Tuning a minibinder against a YjdM-domain protein

The starting design is a helical, 88-residue minibinder lying against a Pseudomonadota protein that contains a YjdM C-terminal domain.

Target: MSNQDDDYVYDQATGEWRPASEMAATDASALEVRDASGTLLADGDAVVLIKDLKVKGAGQTLKQGTVIKTIRLTDNPEEIDCRHDAIKGLVLRTEFVRKR

Starting binder: SNFSEAALDVAERKGAEYFRENPQAYEAFMRQLRSVLERAEEDPRVRRAVERIRERLKGPEISPREMREITRELREIRDEFRAEPENQ

In silico complex, binder last:
């Protein structure tokens, strides 16, 4: 049985259950989400695409220079969730955006 | 909105029961589902996938294997809406 000192939590990046102590330390100290230029990103920031990107599930291409008005950080520091007028649930890799 | 509320209601009941001793896992599961539901509002294919997931959650019991399959499917749906560079 699990000890009271360690509960398991779901690690979204790996798809595995890991001890909470390991996840908490990793998430709190290592989760710095940065744009392509190294600028820190936060929930609610606006970003701009720095290249053309295709969204397979939506069958659409987003042009370089498209502004995403509101982002939401995830547990994966390389990806952000986005609200976009035409594409709900859009996911962007941070290497392809710059903070506006 | 009614669709998203119905799916969330089932997931809240079954997720709370399944993860009752692990509230952090419950929260992670619900965050993933909410992300997919945003896509389901506009995409009938995603909506149908969520409906299938909801029916699996409504069953009398959920095995650990079934829960892993559900979370994998949610992640796969998320991946379809990741923007990628146009190829070479």
């Amino acid at each position: 049985m699990s000890n009271q000192d360690d509960d398991y939590v779901y690690d979204q990046a790996t798809g595995e259950w890991r001890p909470a102590s390991e996840m908490a330390a990793t998430d709190a100290s290592a989760l710095e989400v940065r744009d392509a230029s190294g600028t820190l990103l936060a929930d609610g920031d606006a970003v701009v695409l720095i290249k053309d990107l295709k969204v397979k599930g939506a069958g659409q291409t987003l042009k370089q220079g498209t502004v995403i008005k509101t982002i939401r950080l995830t547990d994966n520091p390389e990806e952000i969730d986005c609200r976009h007028d035409a594409i709900k649930g859009l996911v962007l890799r941070t290497e392809f955006v710059r903070k506006r | 909105s009614n669709f998203s509320e119905a799916a969330l209601d089932v997931a809240e009941r079954k997720g709370a029961e399944y993860f009752r001793e692990n509230p952090q896992a419950y929260e992670a599961f619900m965050r993933q589902l909410r992300s997919v539901l945003e896509r389901a509002e506009e995409d009938p294919r995603v909506r149908r996938a969520v409906e299938r997931i909801r029916e699996r959650l409504k069953g009398p019991e959920i095995s650990p294997r079934e829960m892993r399959e559900i979370t994998r499917e949610l992640r796969e749906i998320r991946d379809e809406f990741r923007a990628e560079p146009e190829n070479q």

The end of the binder's fourth helix and the following loop, Glu80 through Glu84, form backbone hydrogen bonds with target Gly57, Val91 and Lys54. Binder Arg78 and Arg82 pair with target Glu79, and Arg78 also with Asp81. From the second helix, Arg31 and Glu38 form salt bridges to target Asp75 and Arg72.

All structures and binding changes here are computational predictions, unconfirmed by measurement. Each round modifies the baseline, the best design so far.

Round 1 tries Q24E+E42R+R82V+A83S, and the predicted interface is far worse. No reliable pose emerges. Binder Arg82 had paired with target Glu79, Ala83 had rested on Leu53, and Glu42 on Lys88. Losing a salt bridge and placing arginine near lysine could both hurt, but their effects cannot be separated.

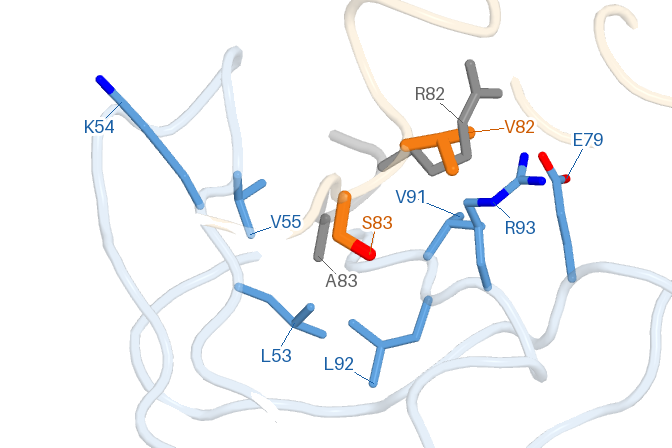
A83S and R82V near target Leu53, Glu79, Val91 and Arg93, with old side chains gray, new ones orange and target residues blue. Throughout, dashed lines are the polar contacts of just the one model drawn; the text goes by what most predictions agree on, which may be fewer bonds.

Round 2 brings F19E+Q24K+R39M+D43Y, and the binder is predicted to bind more readily. Met39, in the second helix, packs on target Gly89, where arginine only grazed Lys88. Loop residue Tyr43 covers target Ala58, where aspartate skimmed Gly57. Uncharged side chains plausibly suit these small residues, though the pose also shifts and Glu38 loses its salt bridge. Positions 19 and 24 make no lasting contact. This becomes the baseline.

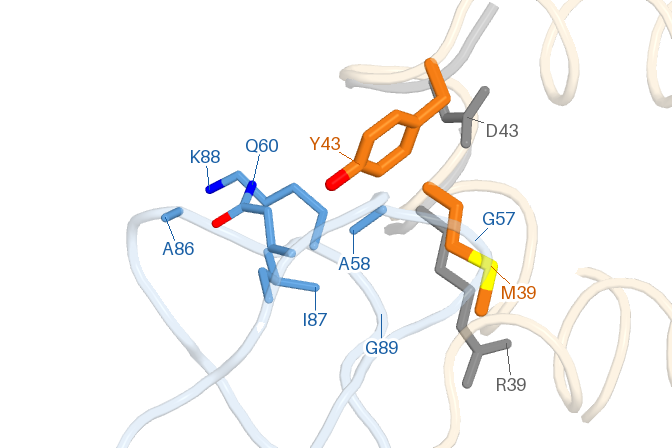
R39M and D43Y near target Gly57, Ala58, Lys88 and Gly89.

In round 3, Y43W+R82H appears detrimental to predicted binding. Trp43 still covers target Ala58 and adds a hydrogen bond to the Lys88 backbone. His82, however, offers target Glu79 a hydrogen bond in place of a salt bridge, and binder Glu84 loses a bridge to target Arg93. Weaker charge pairing may be responsible.

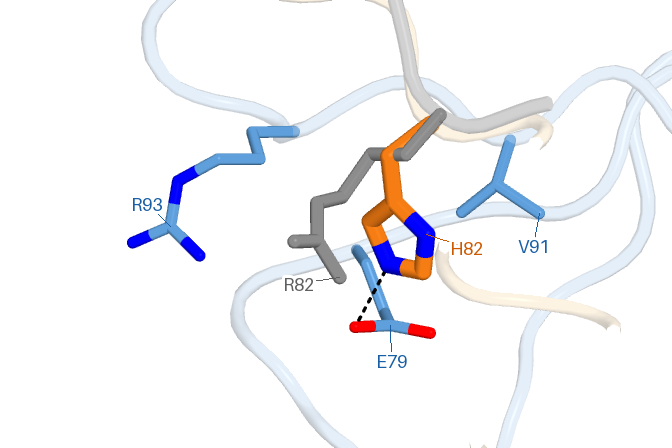
R82H beside target Glu79, Val91 and Arg93.

Round 4 tests E27M+R82E, which I'd call a predicted loser. Position 27 stays clear of the target. Glu82 pairs with target Arg93 but sits near the like-charged Glu79, while binder Glu84 loses its own bridge to Arg93. The charge reversal seems a poor trade.

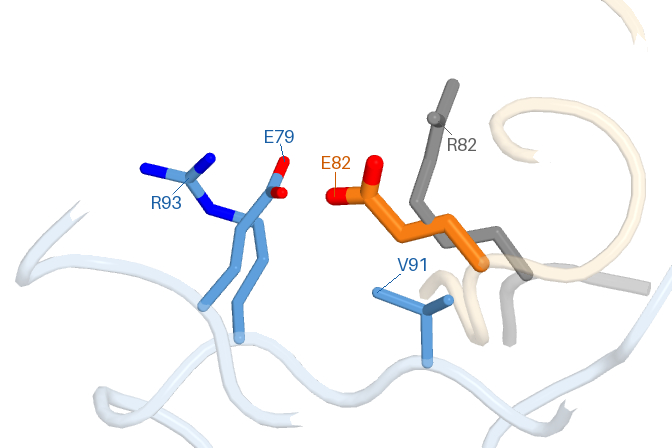
R82E beside target Glu79, Val91 and Arg93.

With E27G in round 5, the modelled complex holds about as before. Neither side chain at this second-helix position engages the target, and a restored bridge from binder Glu38 to target Arg72 brings no clear benefit. The baseline stays.

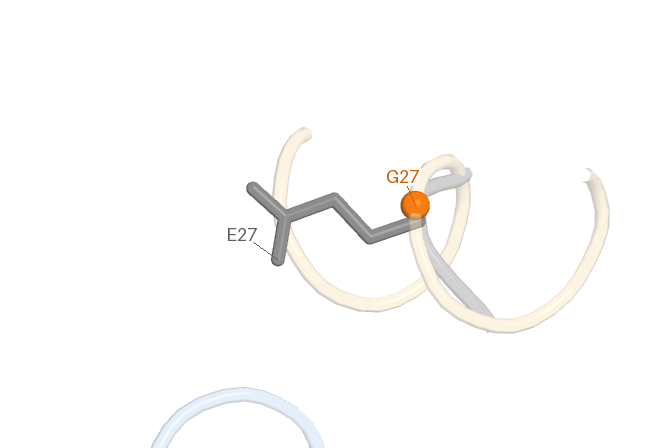
E27G, with the old binder laid onto the new pose and no target residue close enough to draw.

With E38D+E42D+E80Q+F81L in round 6, the predicted association deteriorates. Binder Phe81 had packed against target Val55, Gly57 and Ala58; the smaller leucine lies on Gly89 instead, and the pose shifts. Gln80 keeps only one of two backbone partners, and Asp38 loses touch. Asp42 gains a bridge to target Lys88, but lost aromatic packing may outweigh it.

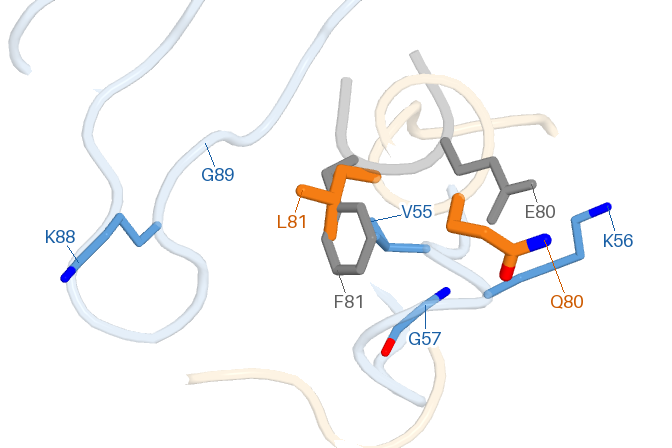
F81L and E80Q near target Val55, Lys56, Gly57 and Gly89, with the old binder laid onto the new pose.

Round 7 makes E84Q+E86R in the final loop, and the computed interface is likely worse. Gln84 keeps its backbone bond to target Lys54 but cannot form a salt bridge with Arg93. Arg86 only brushes Lys54, where glutamate had packed. Both substitutions remove negative charge beside positive target residues, a plausible cost.

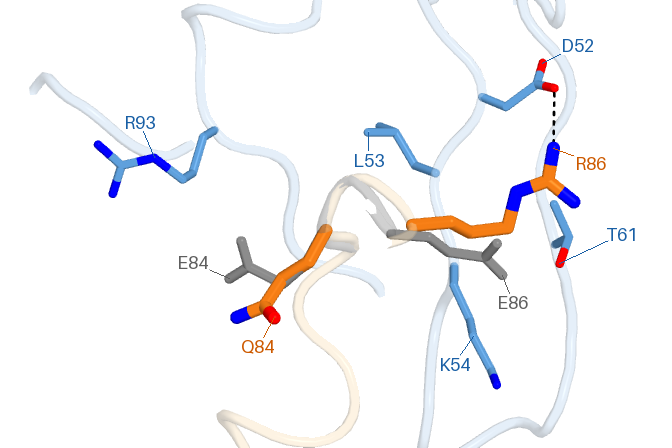
E84Q and E86R near target Asp52, Lys54 and Arg93.

Round 8 introduces R75F+E86Y, and the binder is expected to bind more readily. In the fourth helix, Phe75 packs on target Tyr10 and Gln12, where arginine no longer had a steady partner. Tyr86 spreads across target Asp52, Leu53, Lys54 and Thr61, whereas glutamate reached only Lys54. Binder Arg68 and Thr71 also settle on target Trp17. The broad rings probably bury more surface, and both carry forward.

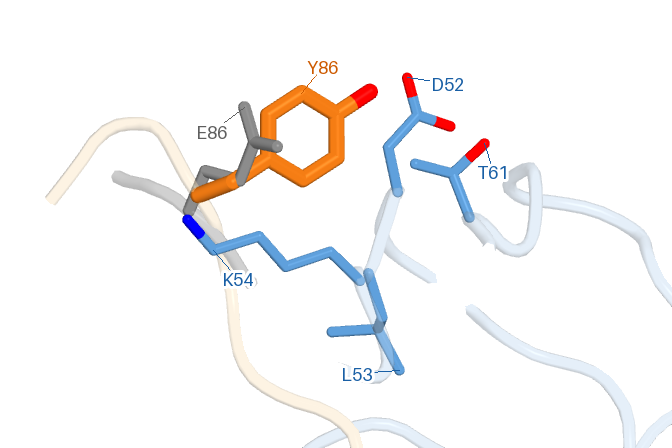
E86Y beside target Asp52, Leu53, Lys54 and Thr61, with the old binder laid onto the new pose.

In round 9, M39K+F75R+E84D+Y86E appears detrimental in the prediction. Lys39 hydrogen-bonds to the backbone of target Gly89, Arg75 pairs with Glu79, and Asp84 preserves the Arg93 bridge. Yet both rings are gone, and Glu86 reaches only target Lys54. New polar contacts apparently fail to replace that packing.

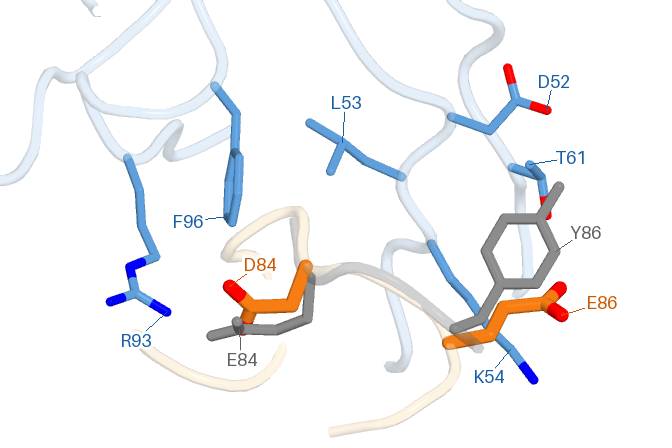
E84D and Y86E near target Leu53, Lys54, Thr61 and Arg93.

Round 10 tries A7E, which I'd call neutral for predicted binding. This first-helix position makes no target contact either way. Binder Glu41 gains a bridge to target Lys88 without evident benefit, and the baseline stands.

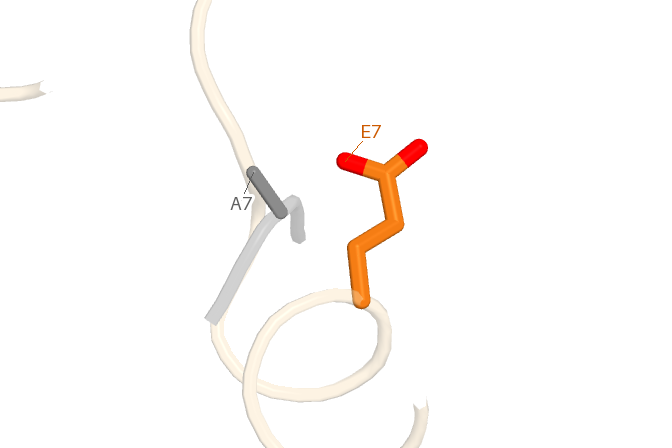
A7E, with no target residue close enough to draw.

After V10M in round 11, the modelled complex is about as strong as before. The longer side chain, also on the first helix, finds no target partner and is not kept.

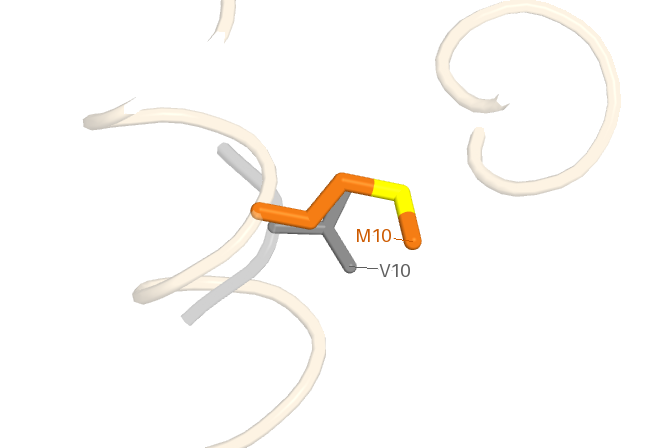
V10M, with no target residue close enough to draw.

With F75Q+E84Q in round 12, the predicted association deteriorates sharply. Gln75 abandons target Tyr10 and Gln12, binder Arg68 and Thr71 leave Trp17, and Gln84 loses the Arg93 bridge. Giving up packing and charge pairing together may explain the large drop.

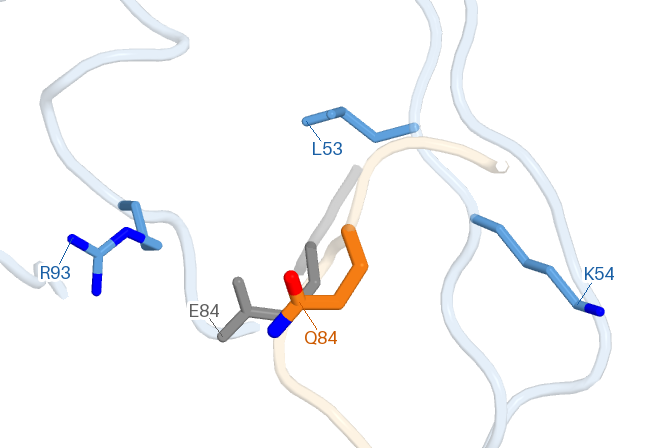
E84Q beside target Leu53, Lys54 and Arg93.

Round 13 restores the original residue with E19F, and the computed interface is likely better. The contacts do not explain this: neither residue steadily touches the target, and binder Arg68 even leaves target Trp17. Phenylalanine might support the binder's own fold. This becomes the baseline.

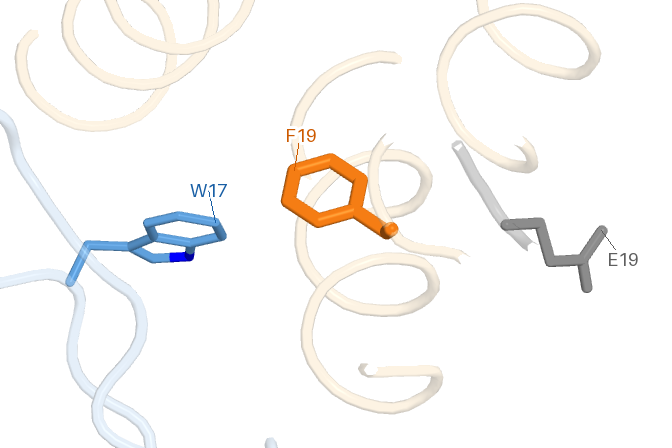
E19F near target Trp17, with the old binder laid onto the new pose.

Round 14 tests E5D+A7E, and the binder is predicted to bind much as before. Both first-helix positions remain out of contact, and neither substitution is kept.

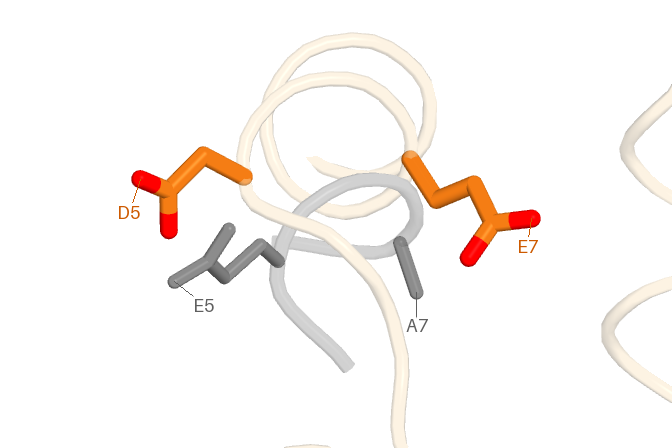
E5D and A7E, with no target residue close enough to draw.

In round 15, R82A+Q88T appears detrimental to modelled binding. Ala82 still touches target Val91 but gives up the Glu79 salt bridge and the packing on Glu79 and Arg93. Binder position 88 has no partner either way, so shortening the arginine is the likelier cause.

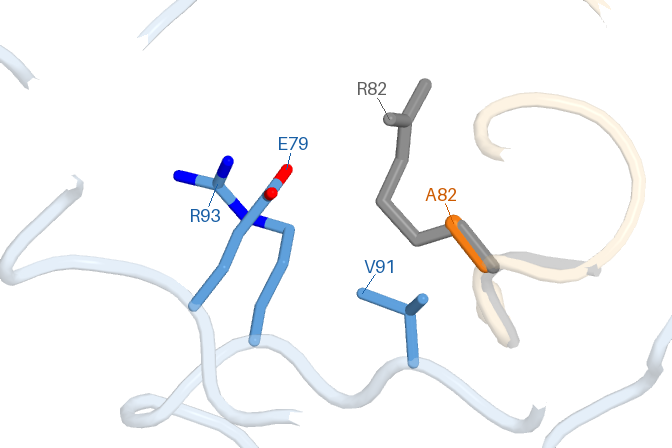
R82A beside target Glu79, Val91 and Arg93.

Round 16 tries E42D+R78N, which I'd call a heavy loser in the prediction. Asp42 adds a bridge to target Lys88. But Arg78 had paired with target Glu79 and Asp81 while packing on Val91; the short, neutral asparagine reaches none of them, and the pose shifts. That lost anchor is the probable cause.

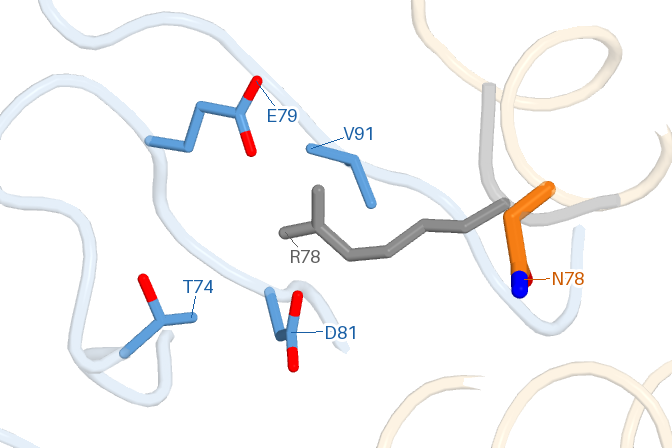
R78N near target Thr74, Glu79, Asp81 and Val91.

The best design comes from round 13 and carries Q24K+R39M+D43Y+R75F+E86Y. It is predicted to bind far better than the start, with a confidently modelled interface.

Final binder: SNFSEAALDVAERKGAEYFRENPKAYEAFMRQLRSVLEMAEEYPRVRRAVERIRERLKGPEISPREMREITRELFEIRDEFRAEPYNQ

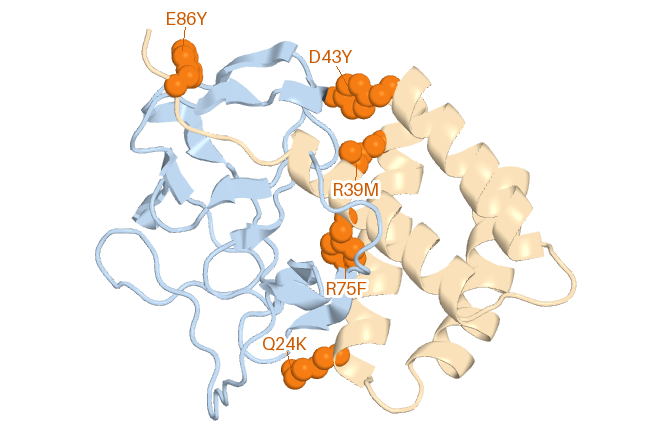
The final complex, with the target pale blue, the binder pale orange and side chains that differ from the start as orange spheres.

The predictions favor a binder whose residues 80 to 84 hydrogen-bond to the backbone of target Lys54, Gly57 and Val91. Around that core, they favor arginines at binder positions 78 and 82 for the acidic Glu79 and Asp81 patch, and an acid at 84 for target Arg93. Packing comes from binder Phe81 over Val55, Gly57 and Ala58, Tyr86 across Asp52 to Lys54 and Thr61, Met39 on Lys88 and Gly89, and Tyr43 on Ala58. Phe75 and Phe19 are also favored, although neither holds a steady target contact in the final model. Only Phe19 was tested alone, so the other preferences are inferred from combinations. The predictions argue against shortening or neutralizing the two arginines, removing the charge at 84, or exchanging aromatic rings for smaller or polar side chains, even when a new salt bridge appears.